# A nanobody against a putative quinol monooxygenase

The target is a putative quinol monooxygenase from Desulfosediminicola.

Target sequence: MNTVYVTATVKAKPGMEKSLARELSAVVPKVRSEKGCLRYDLHISTDDVSTFLFYEIWESKEALEAHAKAPTLTTLQEKIADMIVSGEVRTWSEMNILM

Starting nanobody, numbered sequentially rather than by an antibody scheme: QVQLVESGGGLVQAGDSLRLSCAASGRTDSFVSYGWFRQALGKEREFVAVINWINDFAYYTDSVKGRFTISRDNAKNTVYLQMNSLKPEDTAVYYCARTRESYWVFVVKEEHYYYWGQGTQVTVSS

Folding the sequences together gives this model.
């Protein structure tokens, strides 16, 4: 069972920054309660108020798949579809760094 | 490796409908998106629609919203583009594309799509 690290970037359309921030913020506590969610943190870019980043850690690929199908995420996607320019998700594996 | 084959293009009149199909073969993954792009003569290729394979979330460029529907048949590993109320402006070569494995996103940019079909011509006469 391999932990999955995720970065999800979302960029708001001009004028939609506050509306997008509100919708993204609202799901954070709900997603944090999902089975297998180890981290779900929302960030805003320091030099572009329209760009947001989720940093996520999931217990397994299966937990991430369940999240992708969960009503919390699918409802969010519908709500924000016309607020955003684009969204991108990448997965990562932790590199083993010797101390 | 993944192969994508489009079909269903043709010559139609304004107001007609067409359904494009994109048959995918090779390895499958639920963490992918399929997109339709189009390129009119003398223009840059542009995004038309995307569907997330894992949850069926779909998104469309503004000029086709309400007229085009992207869908999929999981059993056939096939993506469709139902094009209704076609206009001369819709004339283009239509391409099916898929993201890499471990990408699943609502993505409108070509750079996120690694696998591409050869394209199918759609011509809409006035």
């Amino acid at each position: 069972m391999n932990t999955v690290y995720v970065t999800a970037t979302v960029k708001a359309k001009p004028g939609m920054e506050k509306s997008l921030a509100r919708e993204l913020s609202a799901v954070v506590p709900k997603v944090r309660s999902e089975k297998g969610c180890l981290r779900y943190d929302l960030h805003i870019s320091t030099d572009d108020v329209s760009t947001f980043l989720f940093y996520e850690i999931w217990e397994s690929k299966e937990a991430l798949e369940a999240h992708a199908k969960a009503p919390t995420l699918t409802t969010l996607q519908e709500k924000i579809a016309d607020m955003i320019v684009s969204g991108e998700v990448r997965t990562w594996s932790e590199m083993n760094i010797l101390m | 490796q993944v192969q994508l084959v489009e079909s269903g293009g043709g010559l139609v009149q304004a107001g007609d409908s067409l359904r494009l199909s994109c048959a995918a073969s090779g390895r499958t993954d639920s963490f992918v998106s399929y997109g339709w792009f189009r390129q009119a003569l003398g223009k840059e290729r542009e995004f038309v629609a995307v569907i997330n394979w894992i949850n069926d979330f779909a998104y469309y460029t503004d000029s086709v919203k309400g007229r085009f529907t992207i869908s999929r048949d999981n059993a056939k590993n096939t993506v469709y583009l139902q094009m209704n109320s076609l206009k001369p402006e819709d004339t283009a070569v239509y391409y099916c594309a898929r993201t890499r494995e471990s990408y699943w996103v609502f993505v409108v940019k070509e750079e996120h799509y690694y696998y591409w079909g050869q394209g199918t011509q759609v011509t809409v006469s006035s």

All structures and effects on binding described here are computed predictions, not measurements.

## CDR3 and the target strand

F31Y/Y103H/F106L/V107T has lower predicted affinity than the starting design, which remains the template, the design on which variants are built. CDR3 gains contacts: H103 hydrogen-bonds to target E88, L106 pairs its backbone with target G87, and T107 meets target S86. However, position 106 gives up target I84 and S86, and Y31 in CDR1 keeps target K61 but loses L64 and E65. The lost packing may outweigh the new bonds.

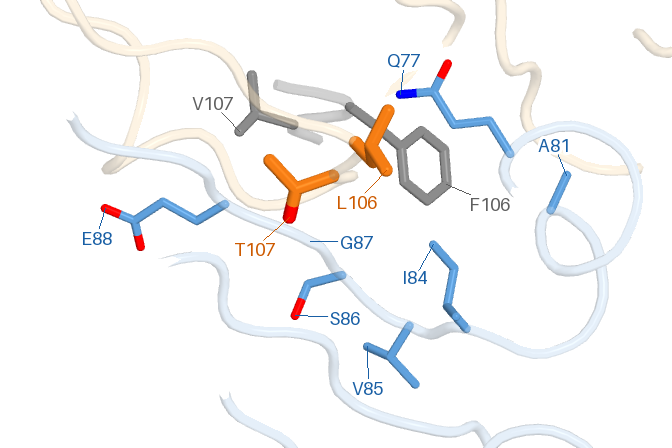
F106L/V107T near target I84, S86 and G87, with old side chains in gray, new ones in orange and target residues in blue. Here and below, any dashes link polar atoms that lie close in one sampled model; the text goes by what most predictions agree on, which may be fewer bonds.

Y103T/W104I is predicted to be neutral, so the template is unchanged. Where Y103 only grazed target V89, T103 hydrogen-bonds to target R90. Binder I104 and S102 make backbone hydrogen bonds with target V89 and T91, as neighboring strands would. These gains are perhaps offset by lost packing against target V89, I84 and T74.

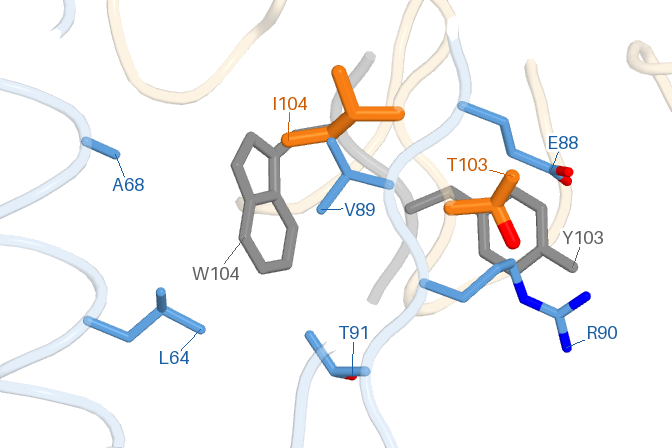
Y103T/W104I beside target E88, V89, R90 and T91.

Y103T/F106I is predicted to be beneficial and becomes the template. T103 rests against target E88, while I106 keeps the phenylalanine's contact with target I84 and trades S86 for packing and a backbone bond at G87. Binder S102 and W104 also pair with target T91 and V89. Threonine and isoleucine are beta-branched and favor extended backbones, which may help CDR3 lie along the target strand, though neither substitution is tested alone.

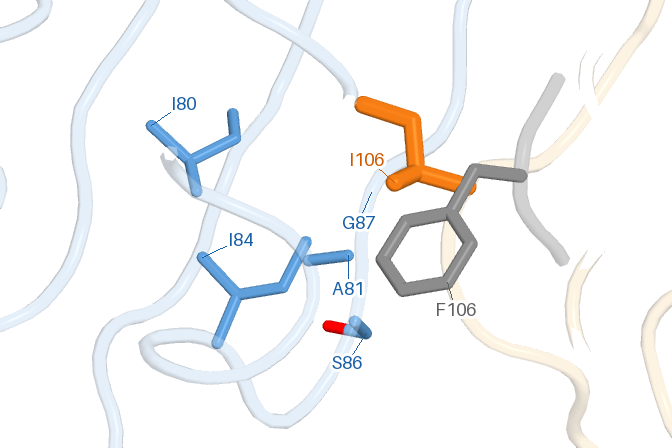
F106I beside target I84, S86 and G87.

## The target helices and the adjoining strand

F57Y/T103P/I106R/V107I is far less likely to bind, by the model, and is dropped. No reliable complex emerges, so we can reason only from the template. There, binder F57 lies against target Q77 and E78, and I106 and V107 both meet target I84. Arginine would bring charge to that nonpolar spot, and proline could distort the paired stretch of CDR3.

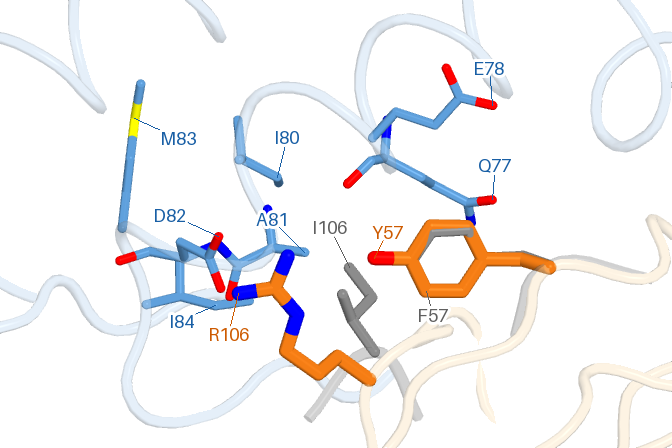
I106R/F57Y laid onto the template's pose, near target Q77, E78 and I84.

With F31L/I54R/Y59L/V105A, predicted affinity is much lower, and the template stands. The model cannot place this variant with confidence. In the template, F31 covers target K61, L64 and E65, I54 sits against target E65, A68 and K69, and Y59 hydrogen-bonds to target D82. Removing both rings and putting arginine near target K69 plausibly undermines the hold on the helices.

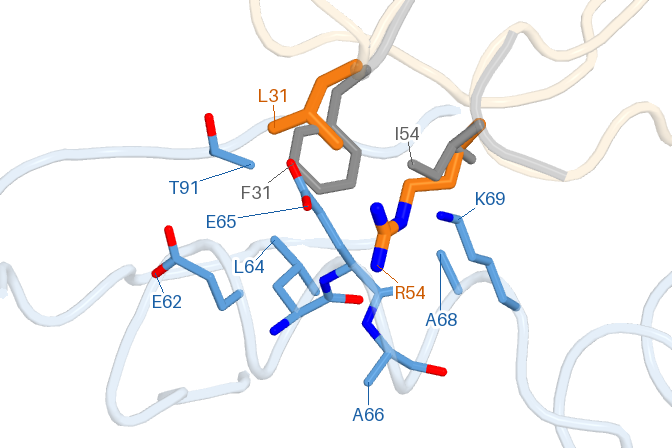
I54R/F31L superposed on the template's pose, near target L64, E65, A68 and K69.

N55W/Y59H/S102E/I106W is predicted to be strongly deleterious and is not kept. Its binding mode is uncertain. The template's N55 hydrogen-bonds to target Q77 and the A68 backbone, an arrangement tryptophan is unlikely to reproduce. Larger residues at binder positions 102 and 106 might also disturb the pairing with target T91 and G87.

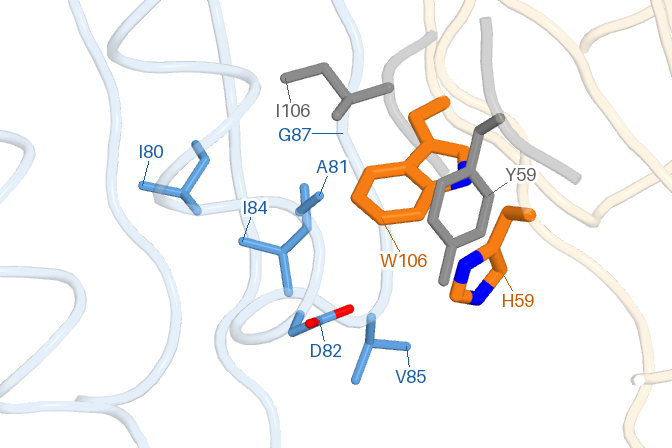
I106W/Y59H with target A81, D82, I84 and G87.

N52S/I54N makes binding far less likely in the model, leaving the template in place. Again there is no trustworthy pose. Binder N52 only skims target Q77 in the template, whereas I54 lies against a helix, so I suspect the loss of that hydrophobic side chain. The two effects cannot be separated, however.

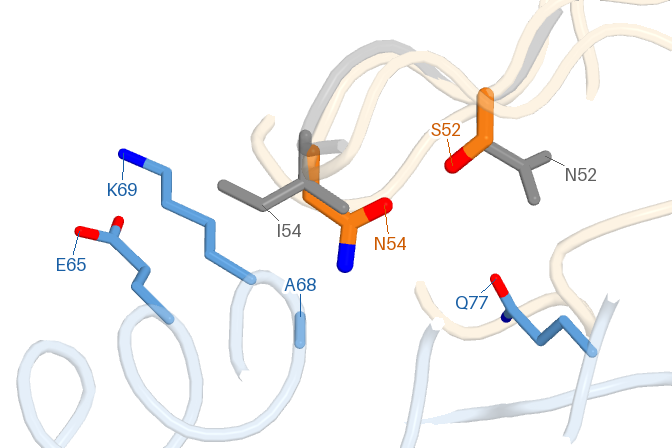
I54N/N52S overlaid on the template's pose, with target E65, A68, K69 and Q77.

## CDR2 and CDR3 around target Q77 and E88

N52L/S102G/W104I/H112K has higher predicted affinity, and all four substitutions enter the template. K112 forms a salt bridge with target E88, which histidine hardly reached. G102 and I104 keep the backbone bonds to target T91 and V89 despite shedding side-chain contacts, suggesting that the pairing matters more there. Binder T103 gains a hydrogen bond to target R90, I106 loses target I84, and L52 stays marginal. The charge pair is an attractive explanation, but it is not isolated.

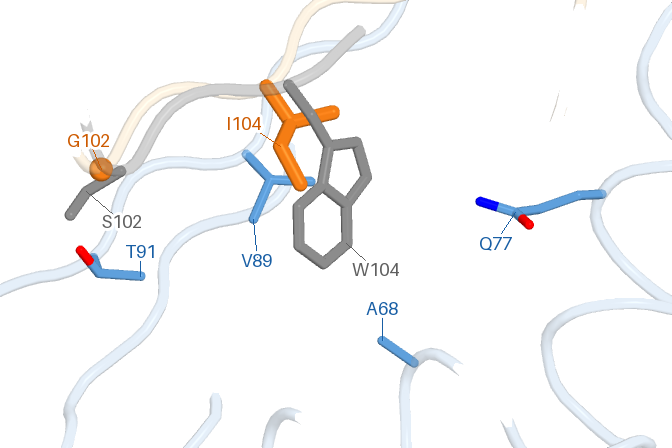
W104I/S102G alongside target V89 and T91.

L52W/V105I is predicted to be deleterious and is set aside. W52 only brushes target Q77 and V89, I105 meets target E88 as valine did, and binder I106 even regains target I84. The contacts do not explain this result.

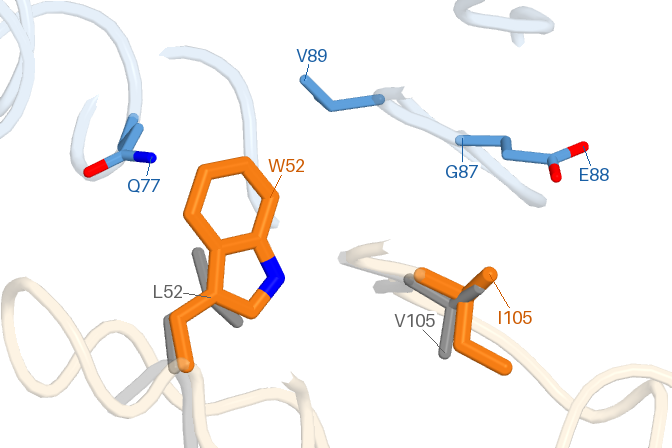
V105I/L52W near target Q77, E88 and V89.

For F57L/Y59W/I104Y/V105Q, predicted affinity is far lower, so the template holds. L57 and W59 stay on the same helix as their predecessors, but Y104 gives up the backbone bond with target V89 and reaches L73 and Q77, while Q105 moves from target E88 to I84. The pose shifts, and CDR1 loses its salt bridge to target K61 and hydrogen bond to E65. Bulk at binder position 104 is unlikely to be the whole cause, since tryptophan there supported the pairing.

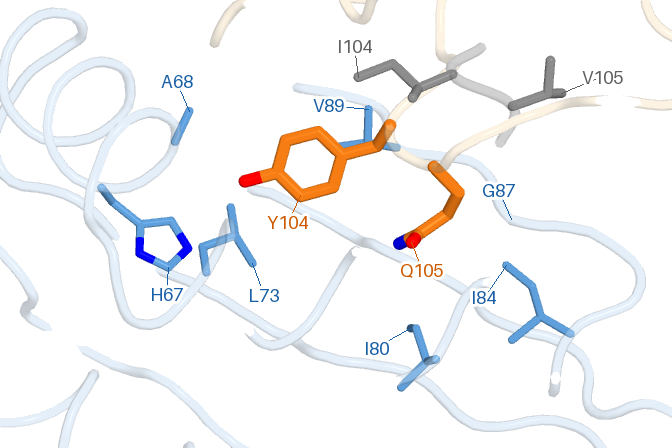
I104Y/V105Q near target L73, I84 and V89, with the old binder laid onto the new pose.

I54V/T103I/V107Y/V108G is more likely to bind, by the model, and takes over as the template. Where V107 met only target V85, Y107 also covers I84 and hydrogen-bonds to the A81 backbone. A ring tipped with a hydroxyl seems well suited to this nonpolar patch beside a helix end, though the gain belongs to the whole set. Binder V54 retains target E65 and A68, I103 lies against target R90 without threonine's hydrogen bond, and position 108 still makes no lasting contact.

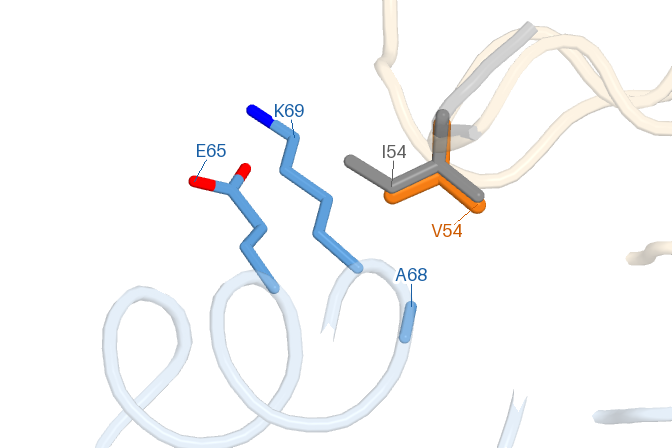
I54V against target E65, A68 and K69.

## The helix-facing aromatics and the charged rim

F57N/Y59E lowers predicted affinity and is discarded. N57 keeps target Q77 but loses E78, while E59 loses the tyrosine's hydrogen bond to target Q77 and most of its contact with A81. Binder Y107 also lets go of its patch. The rings probably cover this helix better, and glutamate may be unwelcome near the target's acidic E78 and D82.

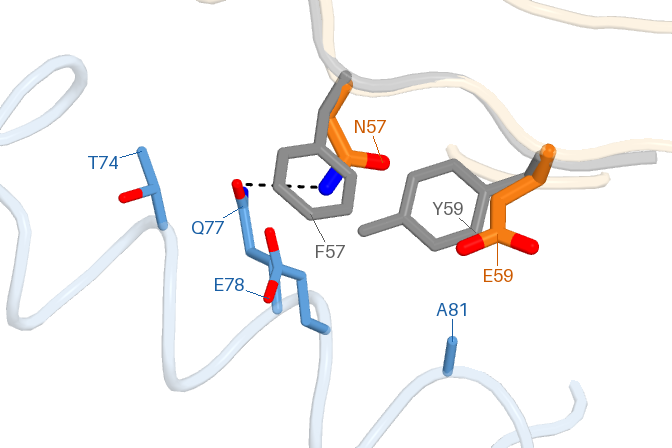
F57N/Y59E facing target Q77, E78 and A81.

F31D/L52F is predicted to be strongly deleterious, and the template is retained. D31 abandons target K61, L64 and E65, and the salt bridge from binder D29 to K61 disappears. F52, like leucine, scarcely reaches target Q77. The likelier cause is therefore at position 31, where a short acid replaces a ring that lay against a leucine and a glutamate.

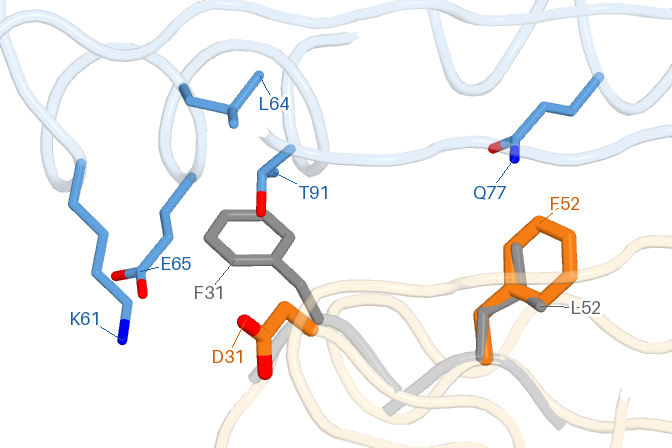
F31D/L52F with target K61, L64, E65 and Q77.

By the model, D29W/F31R/F57S/K112N is much less likely to bind, so it is not carried forward. Its placement is too uncertain to interpret. The substitutions remove the template's salt-bridge partners for target K61 and E88 along with two helix-facing rings, and any of these losses could contribute.

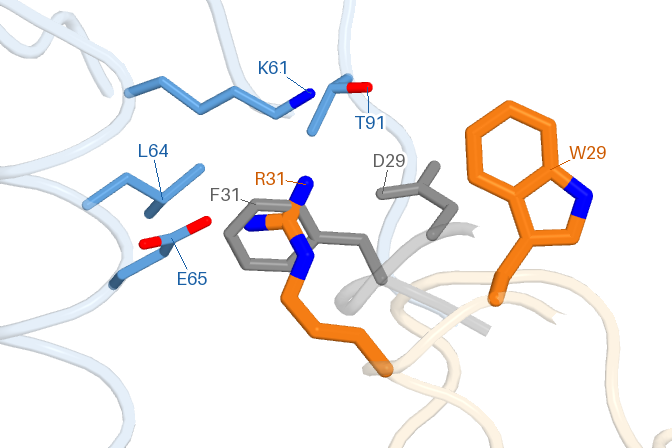
F31R/D29W near target K61, L64 and E65.

Y59N/I104M/V105I/K112R leaves predicted affinity about the same, and the template does not change. M104 preserves the backbone bond and packing at target V89, and N59 hydrogen-bonds to the target A81 backbone in place of Q77. I105 leans on target E88, and R112 keeps the salt bridge there but approaches the like-charged R90. Elsewhere, binder D62 gains a salt bridge to target K13 as D29 loses its own to target K61. These exchanges appear to balance.

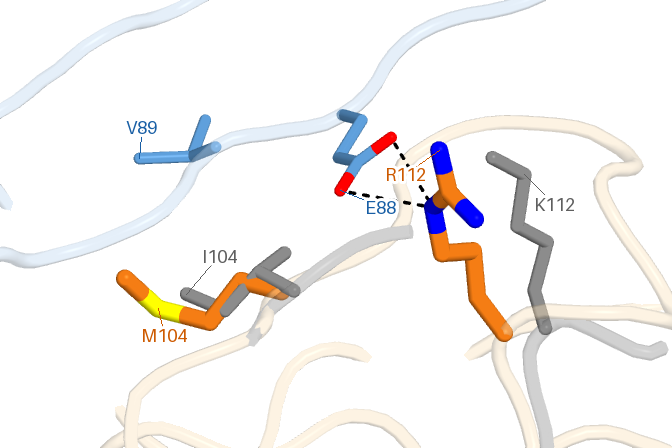
I104M/K112R beside target E88 and V89.

V54A/Y107R is predicted to be deleterious and is not adopted. Alanine loses most of the valine's contact with target E65 and A68, presumably because it is too short. R107 still hydrogen-bonds to the target A81 backbone, but it no longer covers I84 and V85 and brings positive charge close to target K13. That hints that the tyrosine offers more than its hydrogen bond.

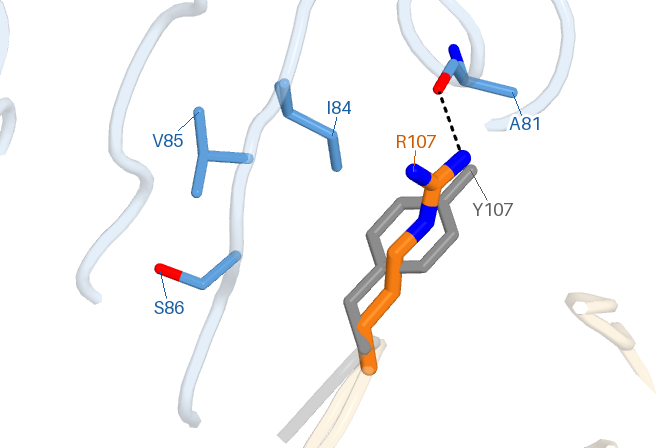
Y107R near target A81, I84 and V85.

## The interface as a whole

The best design comes from Y103T/F106I, then N52L/S102G/W104I/H112K, then I54V/T103I/V107Y/V108G. Its predicted affinity is far higher than the starting design's, and its interface is modelled with confidence.

Final sequence: QVQLVESGGGLVQAGDSLRLSCAASGRTDSFVSYGWFRQALGKEREFVAVILWVNDFAYYTDSVKGRFTISRDNAKNTVYLQMNSLKPEDTAVYYCARTREGIIVIYGKEEKYYYWGQGTQVTVSS

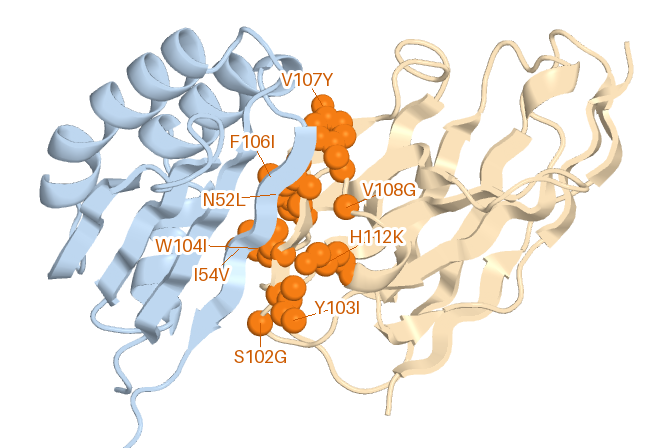
The final complex, with the target in pale blue, the binder in pale orange and side chains that differ from the start as orange spheres.

Along the target strand, the predictions favor an extended CDR3 whose G102, I104 and I106 pair backbone to backbone with target T91, V89 and G87. Beta-branched residues suit binder positions 103 and 106, while 104 accommodates isoleucine, methionine or tryptophan. Nearby, the model favors binder Y107 over target I84 and V85, and a positive charge at 112 opposite target E88.

On the helices, the predictions favor phenylalanine at binder positions 31 and 57, and valine or isoleucine at 54. Every variant departing from these fares worse, though always with other substitutions present. Polar contacts surround this packing: binder D29 with target K61, S30 with target E65, N55 and Y59 with target Q77, and framework K65 with target D82.

The changes to avoid, as far as grouped substitutions can show, are charged or small residues on these packing sites, an acid at binder position 59, large aromatics at 52 or 55, and proline within the paired stretch of CDR3.